The starting design is a 64-residue, three-helix minibinder that lies across a group of helices and an extended loop on its target, a tetrapyrrole methylase domain-containing protein from Azospirillaceae. All structures and binding outcomes described here are computed, not measured in a laboratory.

Target sequence: MSVAALDYRLSTLTALLGVVEALRSLTAAKQQKALSVLPAIDGYAVAAQECIRLLAPERATAGDKVTIVLGPDAGFTGGLAGRLAAAVPVGCSPLVVGSRLQAAFHARSWPVITVEGTSSRVEALPALATKLTNLLPADAAVAVISAKGHEIVCTKLPPLATRPGRHDLLMPLPGEVLLAAAGQQDREARLLHLLVLNHVAEQMARLTTLTGARERIRDRCASLSVELSMARQDGISQEIADLWAGRRVLQH

Starting binder sequence: MKVEDLSKDEKEEYFKEVIKRLRKKYGIDEDDSPDEIFRKLFINNAMDEEDKEEFYSYLEFLNS

Here is the predicted structure of the unmutated complex.
Amino acid sequence: MSVAALDYRLSTLTALLGVVEALRSLTAAKQQKALSVLPAIDGYAVAAQECIRLLAPERATAGDKVTIVLGPDAGFTGGLAGRLAAAVPVGCSPLVVGSRLQAAFHARSWPVITVEGTSSRVEALPALATKLTNLLPADAAVAVISAKGHEIVCTKLPPLATRPGRHDLLMPLPGEVLLAAAGQQDREARLLHLLVLNHVAEQMARLTTLTGARERIRDRCASLSVELSMARQDGISQEIADLWAGRRVLQH
Amino acid sequence: MKVEDLSKDEKEEYFKEVIKRLRKKYGIDEDDSPDEIFRKLFINNAMDEEDKEEFYSYLEFLNS
């Protein structure tokens, strides 16, 4: 390979290494940010659970099953979207979050209900949790398929509890309304927690992939640097040999 | 006079006034959804401890 070709390839890989490093740094920052918000989410659920407890609702009767699958918007996650899609039972038409996961179902000609919204930024997850919660019937038995660490898990969310109407029509906040409010908040907080764990797992998978890419590029850069040095040295040696050969001819 | 000494009708009037005060103080509108009501009471400008104690007493009254 020519000196010019080696130099071009080394320059190109060095630029790519810079891009991979920037992506790694961004991914690590996203992971840390997501981990830092988990404790606050638990706090939101406590108030809702206390209200539900105090209202002493009747045992929930399960209605229709709803399945939600939480997945990535982007690649470089080591096939995470494919693994999440594979976890969905045949014949199920889930609510699907994440454009990469949605594309995986589309590629399989698998009917799903797509949910608009980004899963890639932790700041967007509260709005997405609210949107998902608003799509769920009160009596739905909900199954959420998502990533947690290195695993794909299925988390069950119960139907919202009810209580019989014990009402004075003049009371400004009936118990049934308050129970619905607390139930919706509890469901939303649980969904938000799962969305954040899923986001952490996505960033973890992406960081692993990018770290591997960085190391491979570094190794190739090291090899090309050696080849380039040798090619430059060979070129110099040939020039000296040619000058020596020309000088000898002229001297004879 | 303690709230638990009140008759059922008297408790009703007492808690109507408590809830009217809380709705005004925490900005709960007539058309607020269940999740908006909860957010206004517990999340955005969460009830102070005194208001929370009164609110929990109201929940106990509703369950009586």

In binder helix 1, Lys16 and Ile19 rest on the target loop around Pro172. In helix 2, Ile37 meets target Leu173, while Phe38 and Phe42 cover the target's helical surface around Ala47. Helix 3 sets Tyr56 and Leu59 against target Leu54, and its Tyr58 hydrogen-bonds to the backbone of target Leu173. Each round mutates the reference, the best binder so far, beginning with this design.

In round 1, tryptophan in place of Asp35 with asparagine in place of Tyr56 likely disfavors complex formation. Asp35 only grazes target Ala181, whereas Tyr56 lies against target Glu50 and Leu54. The variant cannot be placed reliably, so lost aromatic packing and added bulk both remain possible causes.

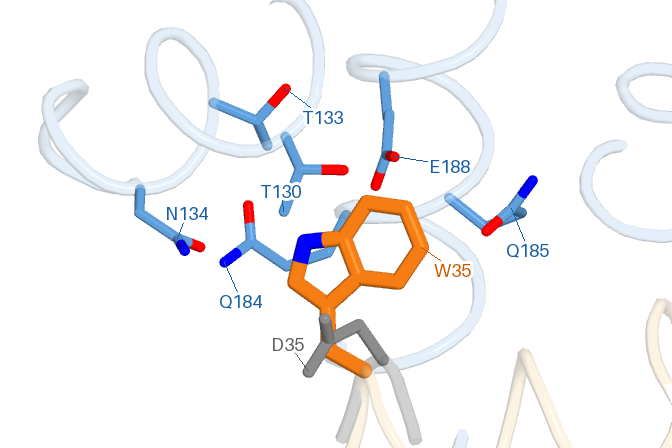
Tryptophan in place of Asp35, overlaid on the reference pose, with the old side chain gray, the new one orange and target residues, including Gln184 and Gln185, blue. Only one of the repeated predictions is pictured each time, with dashes for its possible hydrogen bonds; the text follows the consensus of the predictions, so the two can differ.

When phenylalanine in place of Arg23 is modeled in round 2, the complex is essentially unaffected. The helix 1 arginine brushes target Pro172 and Leu173, and the ring settles onto Leu173. Elsewhere, binder Lys8 gains a salt bridge to target Asp168 but approaches the like-charged Arg166, and packing on target Ala181 is lost. These shifts may cancel, and the mutation is not kept.

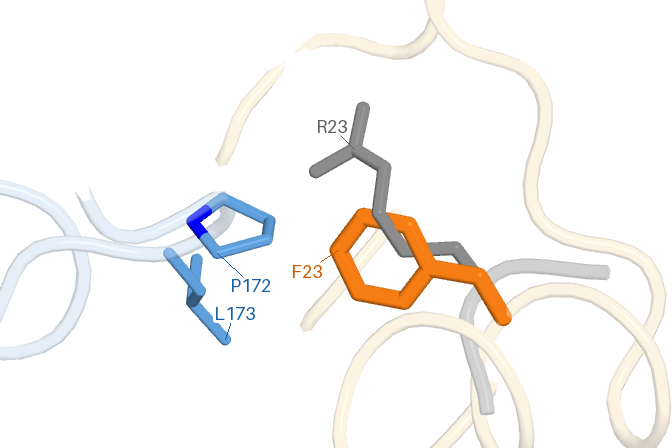
Phenylalanine in place of Arg23, with target Pro172 and Leu173.

For round 3, the expectation is that arginine in place of Leu59 with leucine in place of Phe61 greatly weakens binding. Leu59 nestles against target Cys51, Leu54 and Leu55, while Phe61 skims target Met171. No dependable pose emerges, but a charge on that nonpolar patch is a plausible cause.

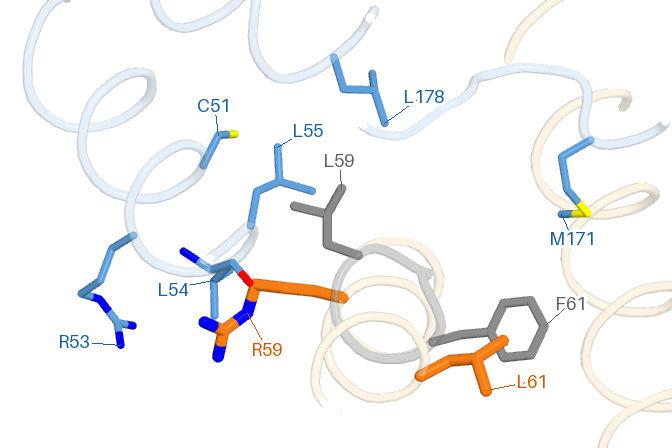
Arginine in place of Leu59 and leucine in place of Phe61, overlaid near target Cys51, Leu54, Leu55 and Met171.

Versus the reference, the round 4 variant, with arginine in place of Glu12 and asparagine in place of Arg39, is predicted to bind about equally well. Arg12 turns a light touch on target Met171 into packing, and Asn39 just reaches target Gln185, where Arg39 has no steady partner. Both positions appear tolerant, and neither mutation is retained.

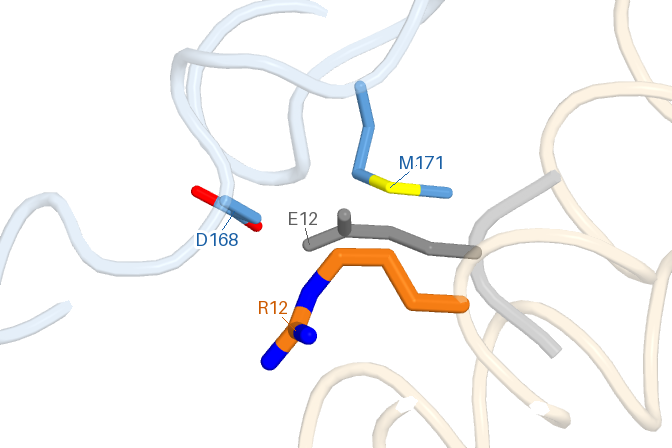
Arginine in place of Glu12, with target Asp168 and Met171.

In round 5 the binder carries phenylalanine in place of Arg23 and alanine in place of Pro34, and it underperforms the reference in predicted binding. Pro34, early in helix 2, rests on target Ala181. Phe23 alone is neutral, which points to Ala34 or the combination, although the variant's placement is too uncertain to show why.

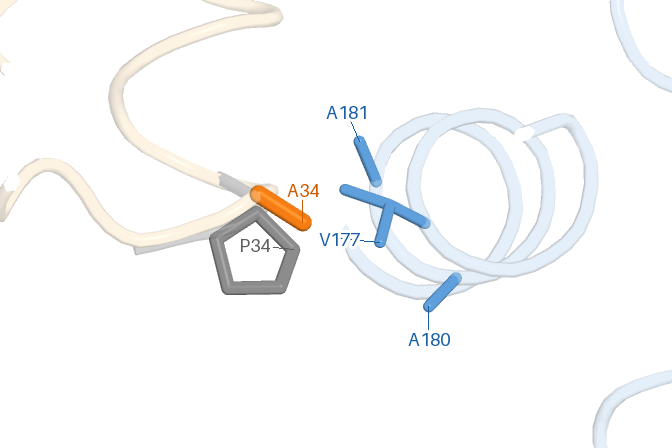
Alanine in place of Pro34, overlaid near target Val177 and Ala181.

Asparagine in place of Leu62 with glutamate in place of Asn63, in round 6, is predicted to strongly disfavor complex formation. The backbones of the original helix 3 residues hydrogen-bond to target Arg163 and Arg166, respectively. Glutamate might seem suited to arginine neighbors, yet the variant finds no clear pose, so local geometry may matter more than charge.

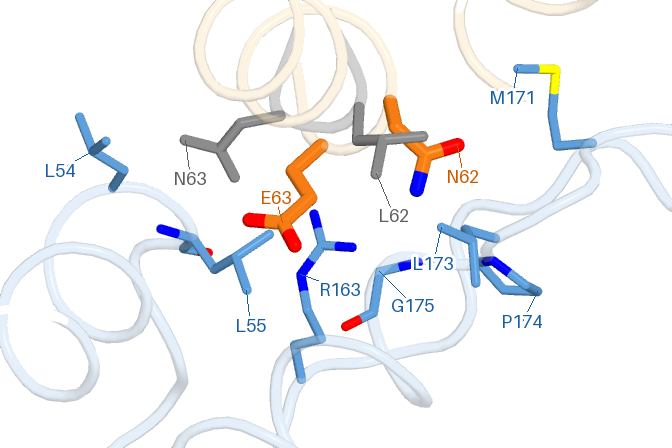
Asparagine in place of Leu62 and glutamate in place of Asn63, overlaid near target Leu54, Leu55 and Arg163.

When valine in place of Pro34 and methionine in place of Asn63 are modeled in round 7, the complex is destabilized. One mutation alters the residue on target Ala181, and the other removes a polar amide near the target's arginines. The new contacts are unresolved, and either could be responsible.

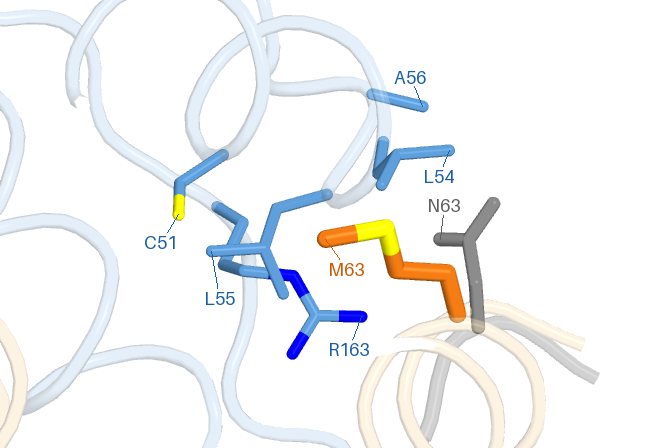
Methionine in place of Asn63, overlaid near target Leu54, Leu55 and Arg163.

In round 8, arginine in place of Phe15 with leucine in place of Lys16 is expected to weaken binding sharply. Phe15 lightly touches target Met171, and Lys16 lies along target Met171 and Pro172. The variant has no trustworthy pose, but reversing the order of nonpolar and charged side chains may spoil the fit of helix 1 to this loop.

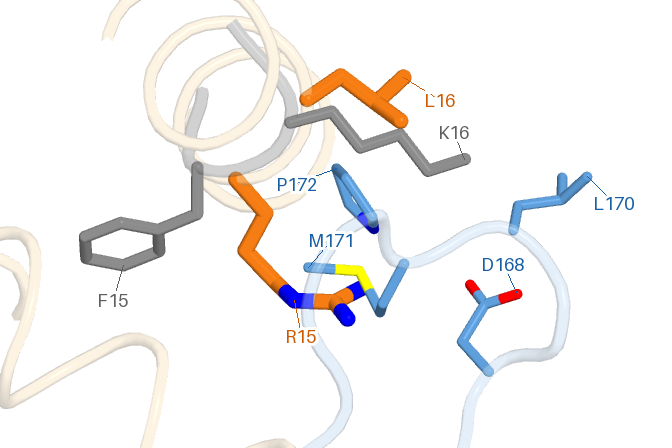
Arginine in place of Phe15 and leucine in place of Lys16, overlaid near target Met171 and Pro172.

Compared with the reference, the round 9 variant, with isoleucine in place of Tyr56 and glutamate in place of Asn63, is predicted to be the weaker binder. Isoleucine may cover target Glu50 and Leu54 less well than the broad ring does. Glu63 also appears in round 6, however, and no reliable structure separates their effects.

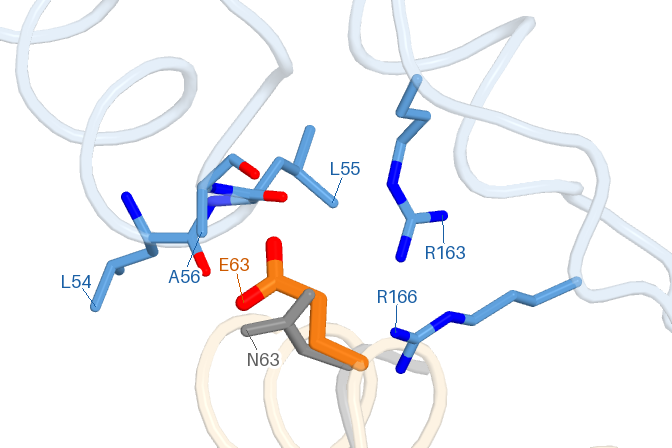
Glutamate in place of Asn63, overlaid near target Arg163 and Arg166.

Round 10 gives the binder leucine in place of Glu60 and histidine in place of Asn63, and it falls far below the reference in computed binding. Glu60 only skims target Leu54, so leucine could in principle add packing. No convincing pose supports this, and histidine may fit poorly where Asn63 meets the target loop.

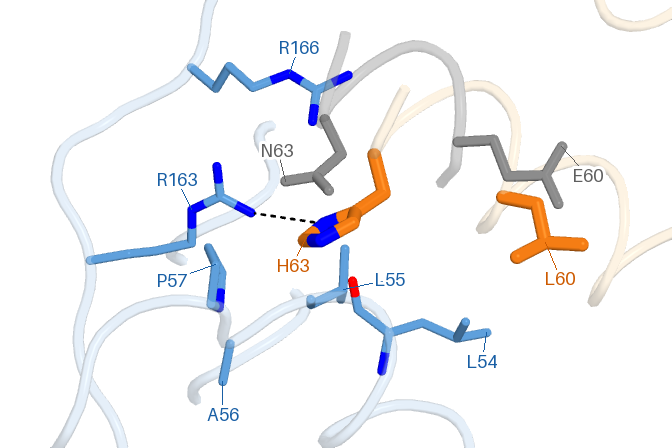
Leucine in place of Glu60 and histidine in place of Asn63, with target Leu54, Arg163 and Arg166.

In round 11, proline in place of Leu59 with lysine in place of Asn63 likely disfavors complex formation by a wide margin. The new contacts are uncertain. Proline could distort helix 3 where leucine covers target Cys51, Leu54 and Leu55, and lysine could be repelled by the target's arginines.

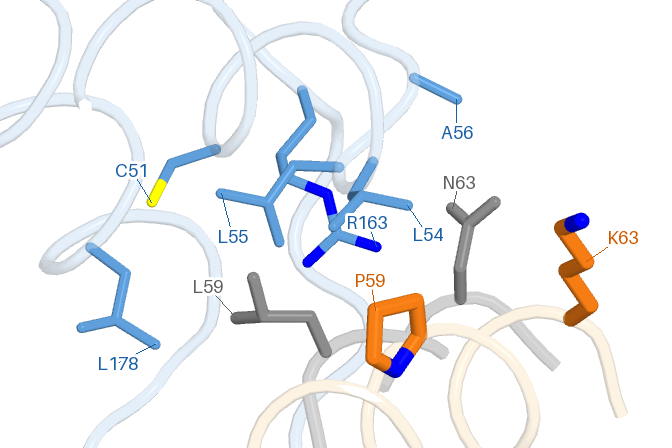
Proline in place of Leu59 and lysine in place of Asn63, overlaid near target Cys51, Leu54 and Arg163.

When round 12 models tryptophan in place of Ile37 and tyrosine in place of Asn63, the complex is severely destabilized. Ile37 sits on target Leu173, and Asn63 beside target Arg166. Both replacements are much larger, suggesting crowding, though no well-defined pose confirms it.

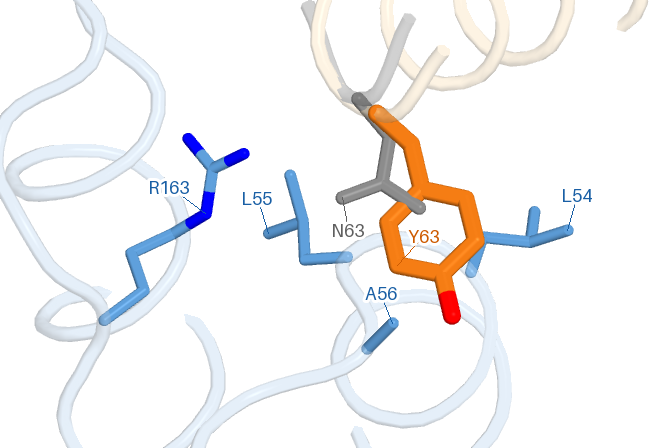
Tyrosine in place of Asn63, overlaid near target Leu54, Leu55 and Arg163.

For round 13, the expectation is that tryptophan in place of Phe15 strengthens binding. Either ring only grazes target Met171, and the gain in packing lies elsewhere, between binder Glu60 and target Leu54. The local contacts do not explain the result. The Trp15 variant becomes the reference.

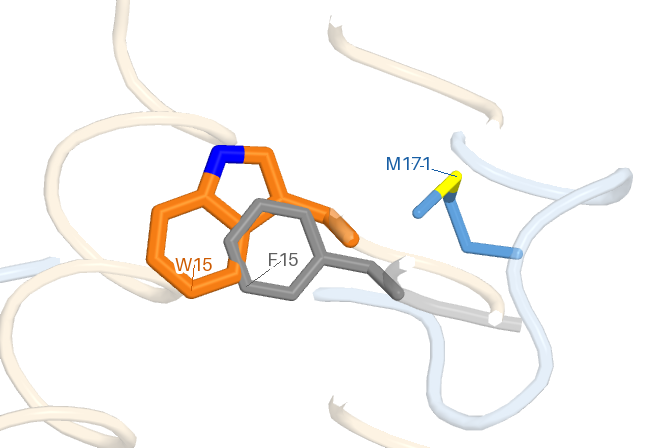
Tryptophan in place of Phe15, with target Met171.

Against this reference, the round 14 variant, with valine in place of Ile43 and glutamine in place of Asn63, is predicted to be much the weaker binder. Ile43, in the loop after helix 2, leans on target Tyr44, while Asn63 now only brushes target Leu54 through Ala56, Arg163 and Arg166. With no secure pose, shorter reach at 43 and extra length at 63 are both candidate explanations.

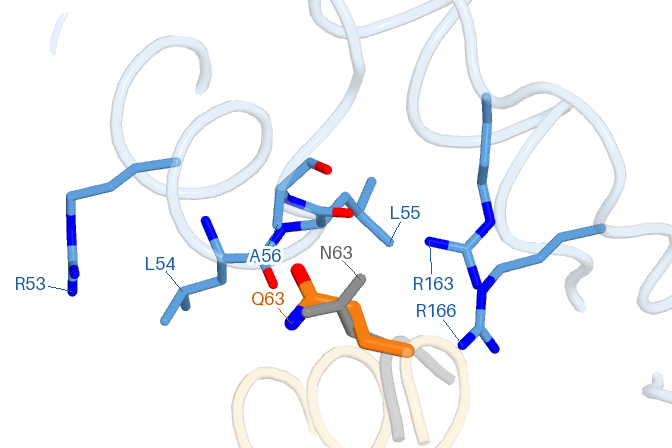
Glutamine in place of Asn63, overlaid near target Leu54, Arg163 and Arg166.

In round 15 the binder carries valine in place of Arg23 and glycine in place of Pro34, and it outperforms the reference in predicted binding. Val23 packs against target Leu173, which arginine hardly reaches. Pro34 rests on target Val177 in the reference, whereas Gly34 only skims Val177 and Ala181. Nonpolar contact at 23 or backbone freedom at 34 may help, and both mutations are carried forward.

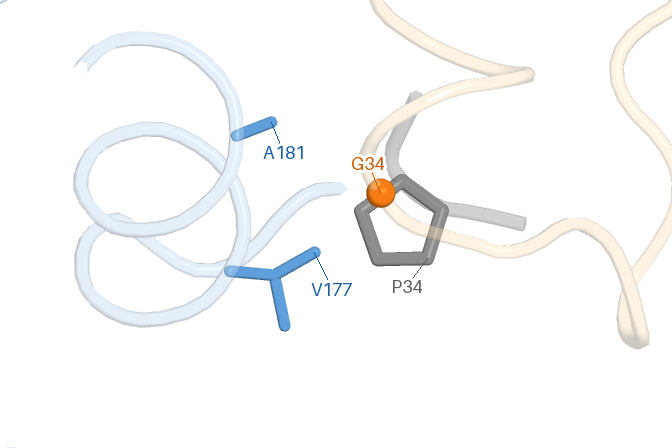
Glycine in place of Pro34, with target Val177 and Ala181.

Tryptophan in place of Ile43 with lysine in place of Glu53, in round 16, likely favors complex formation. Trp43 keeps the contact with target Tyr44 and extends to Ile41. Binder Phe38 trades target Ala47 for Tyr44 and Cys51, and binder Arg39 gains a hydrogen bond to target Gln185. Position 53, in helix 3, has no steady target contact either way, so the broad indole is the more apparent explanation, though it is not tested alone. Both mutations are kept.

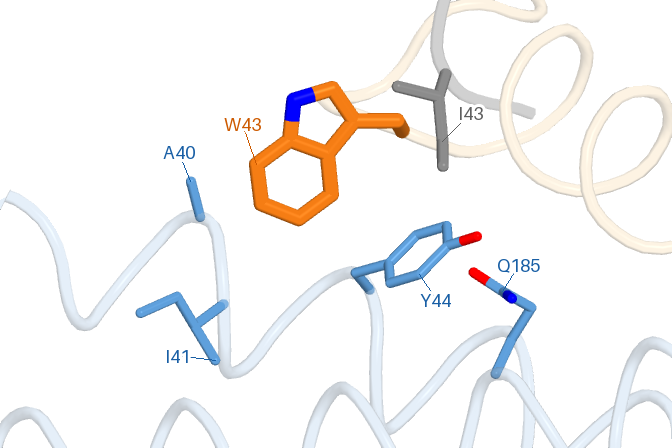
Tryptophan in place of Ile43, with target Ala40, Ile41 and Tyr44.

When tyrosine in place of Trp15 and phenylalanine in place of Val23 are modeled in round 17, the complex is stabilized. Position 15 still only brushes target Met171. Val23 has by now loosened from target Leu173, whereas Phe23 covers both Pro172 and Leu173. Binder Phe55 also gains contact with Leu173 as binder Ile19 loses it, and binder Arg39 releases target Gln185. Since Phe23 is neutral in round 2, the benefit may depend on the intervening mutations or come from Tyr15. Both are retained.

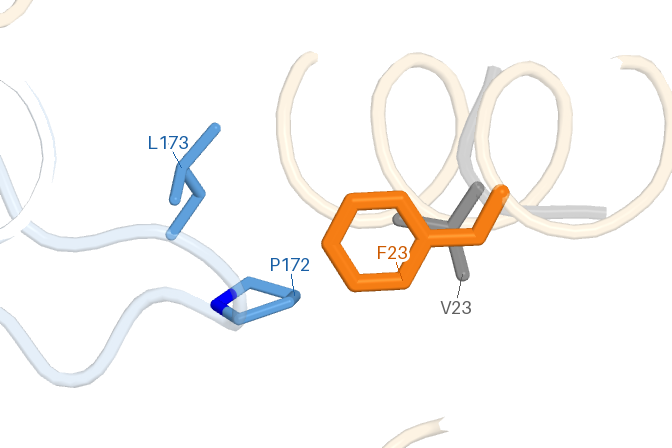
Phenylalanine in place of Val23, with target Pro172 and Leu173.

The round 17 design is the best overall, with a confidently modeled interface and far better predicted binding than the start. It differs from the starting binder by Tyr15, Phe23, Gly34, Trp43 and Lys53.

Final binder sequence: MKVEDLSKDEKEEYYKEVIKRLFKKYGIDEDDSGDEIFRKLFWNNAMDEEDKKEFYSYLEFLNS

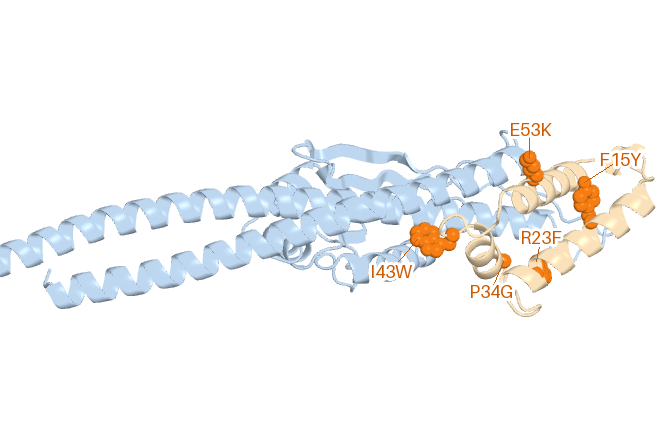
The final complex, with the target pale blue, the binder pale orange and side chains that differ from the start as orange spheres.

The predictions favor a largely nonpolar, aromatic binder face. Against the target helices, binder Phe38, Phe42 and Trp43 surround target Tyr44, while an aromatic Tyr56 and an aliphatic Leu59 cover the patch around target Leu54. Against the target loop from Met171 to Leu173, the favored binder presents Lys16, hydrophobic Ile19, Phe23, Ile37, Phe55 and Phe61, and a hydrogen-bonding Tyr58. At the margins, the better designs keep an aromatic residue at binder position 15 and accept glycine at 34.

The predictions also favor keeping Leu62 and the small, neutral Asn63, which in the final model hydrogen-bonds to target Arg163 and the backbone of target Leu54. Every replacement of Asn63 fares worse, although always alongside a second mutation. With the same caveat, the changes to avoid in the binder are charge or proline at 59, loss of the ring at 15 or 56, tryptophan at 35 or 37, alanine or valine at 34, and a smaller side chain at 43.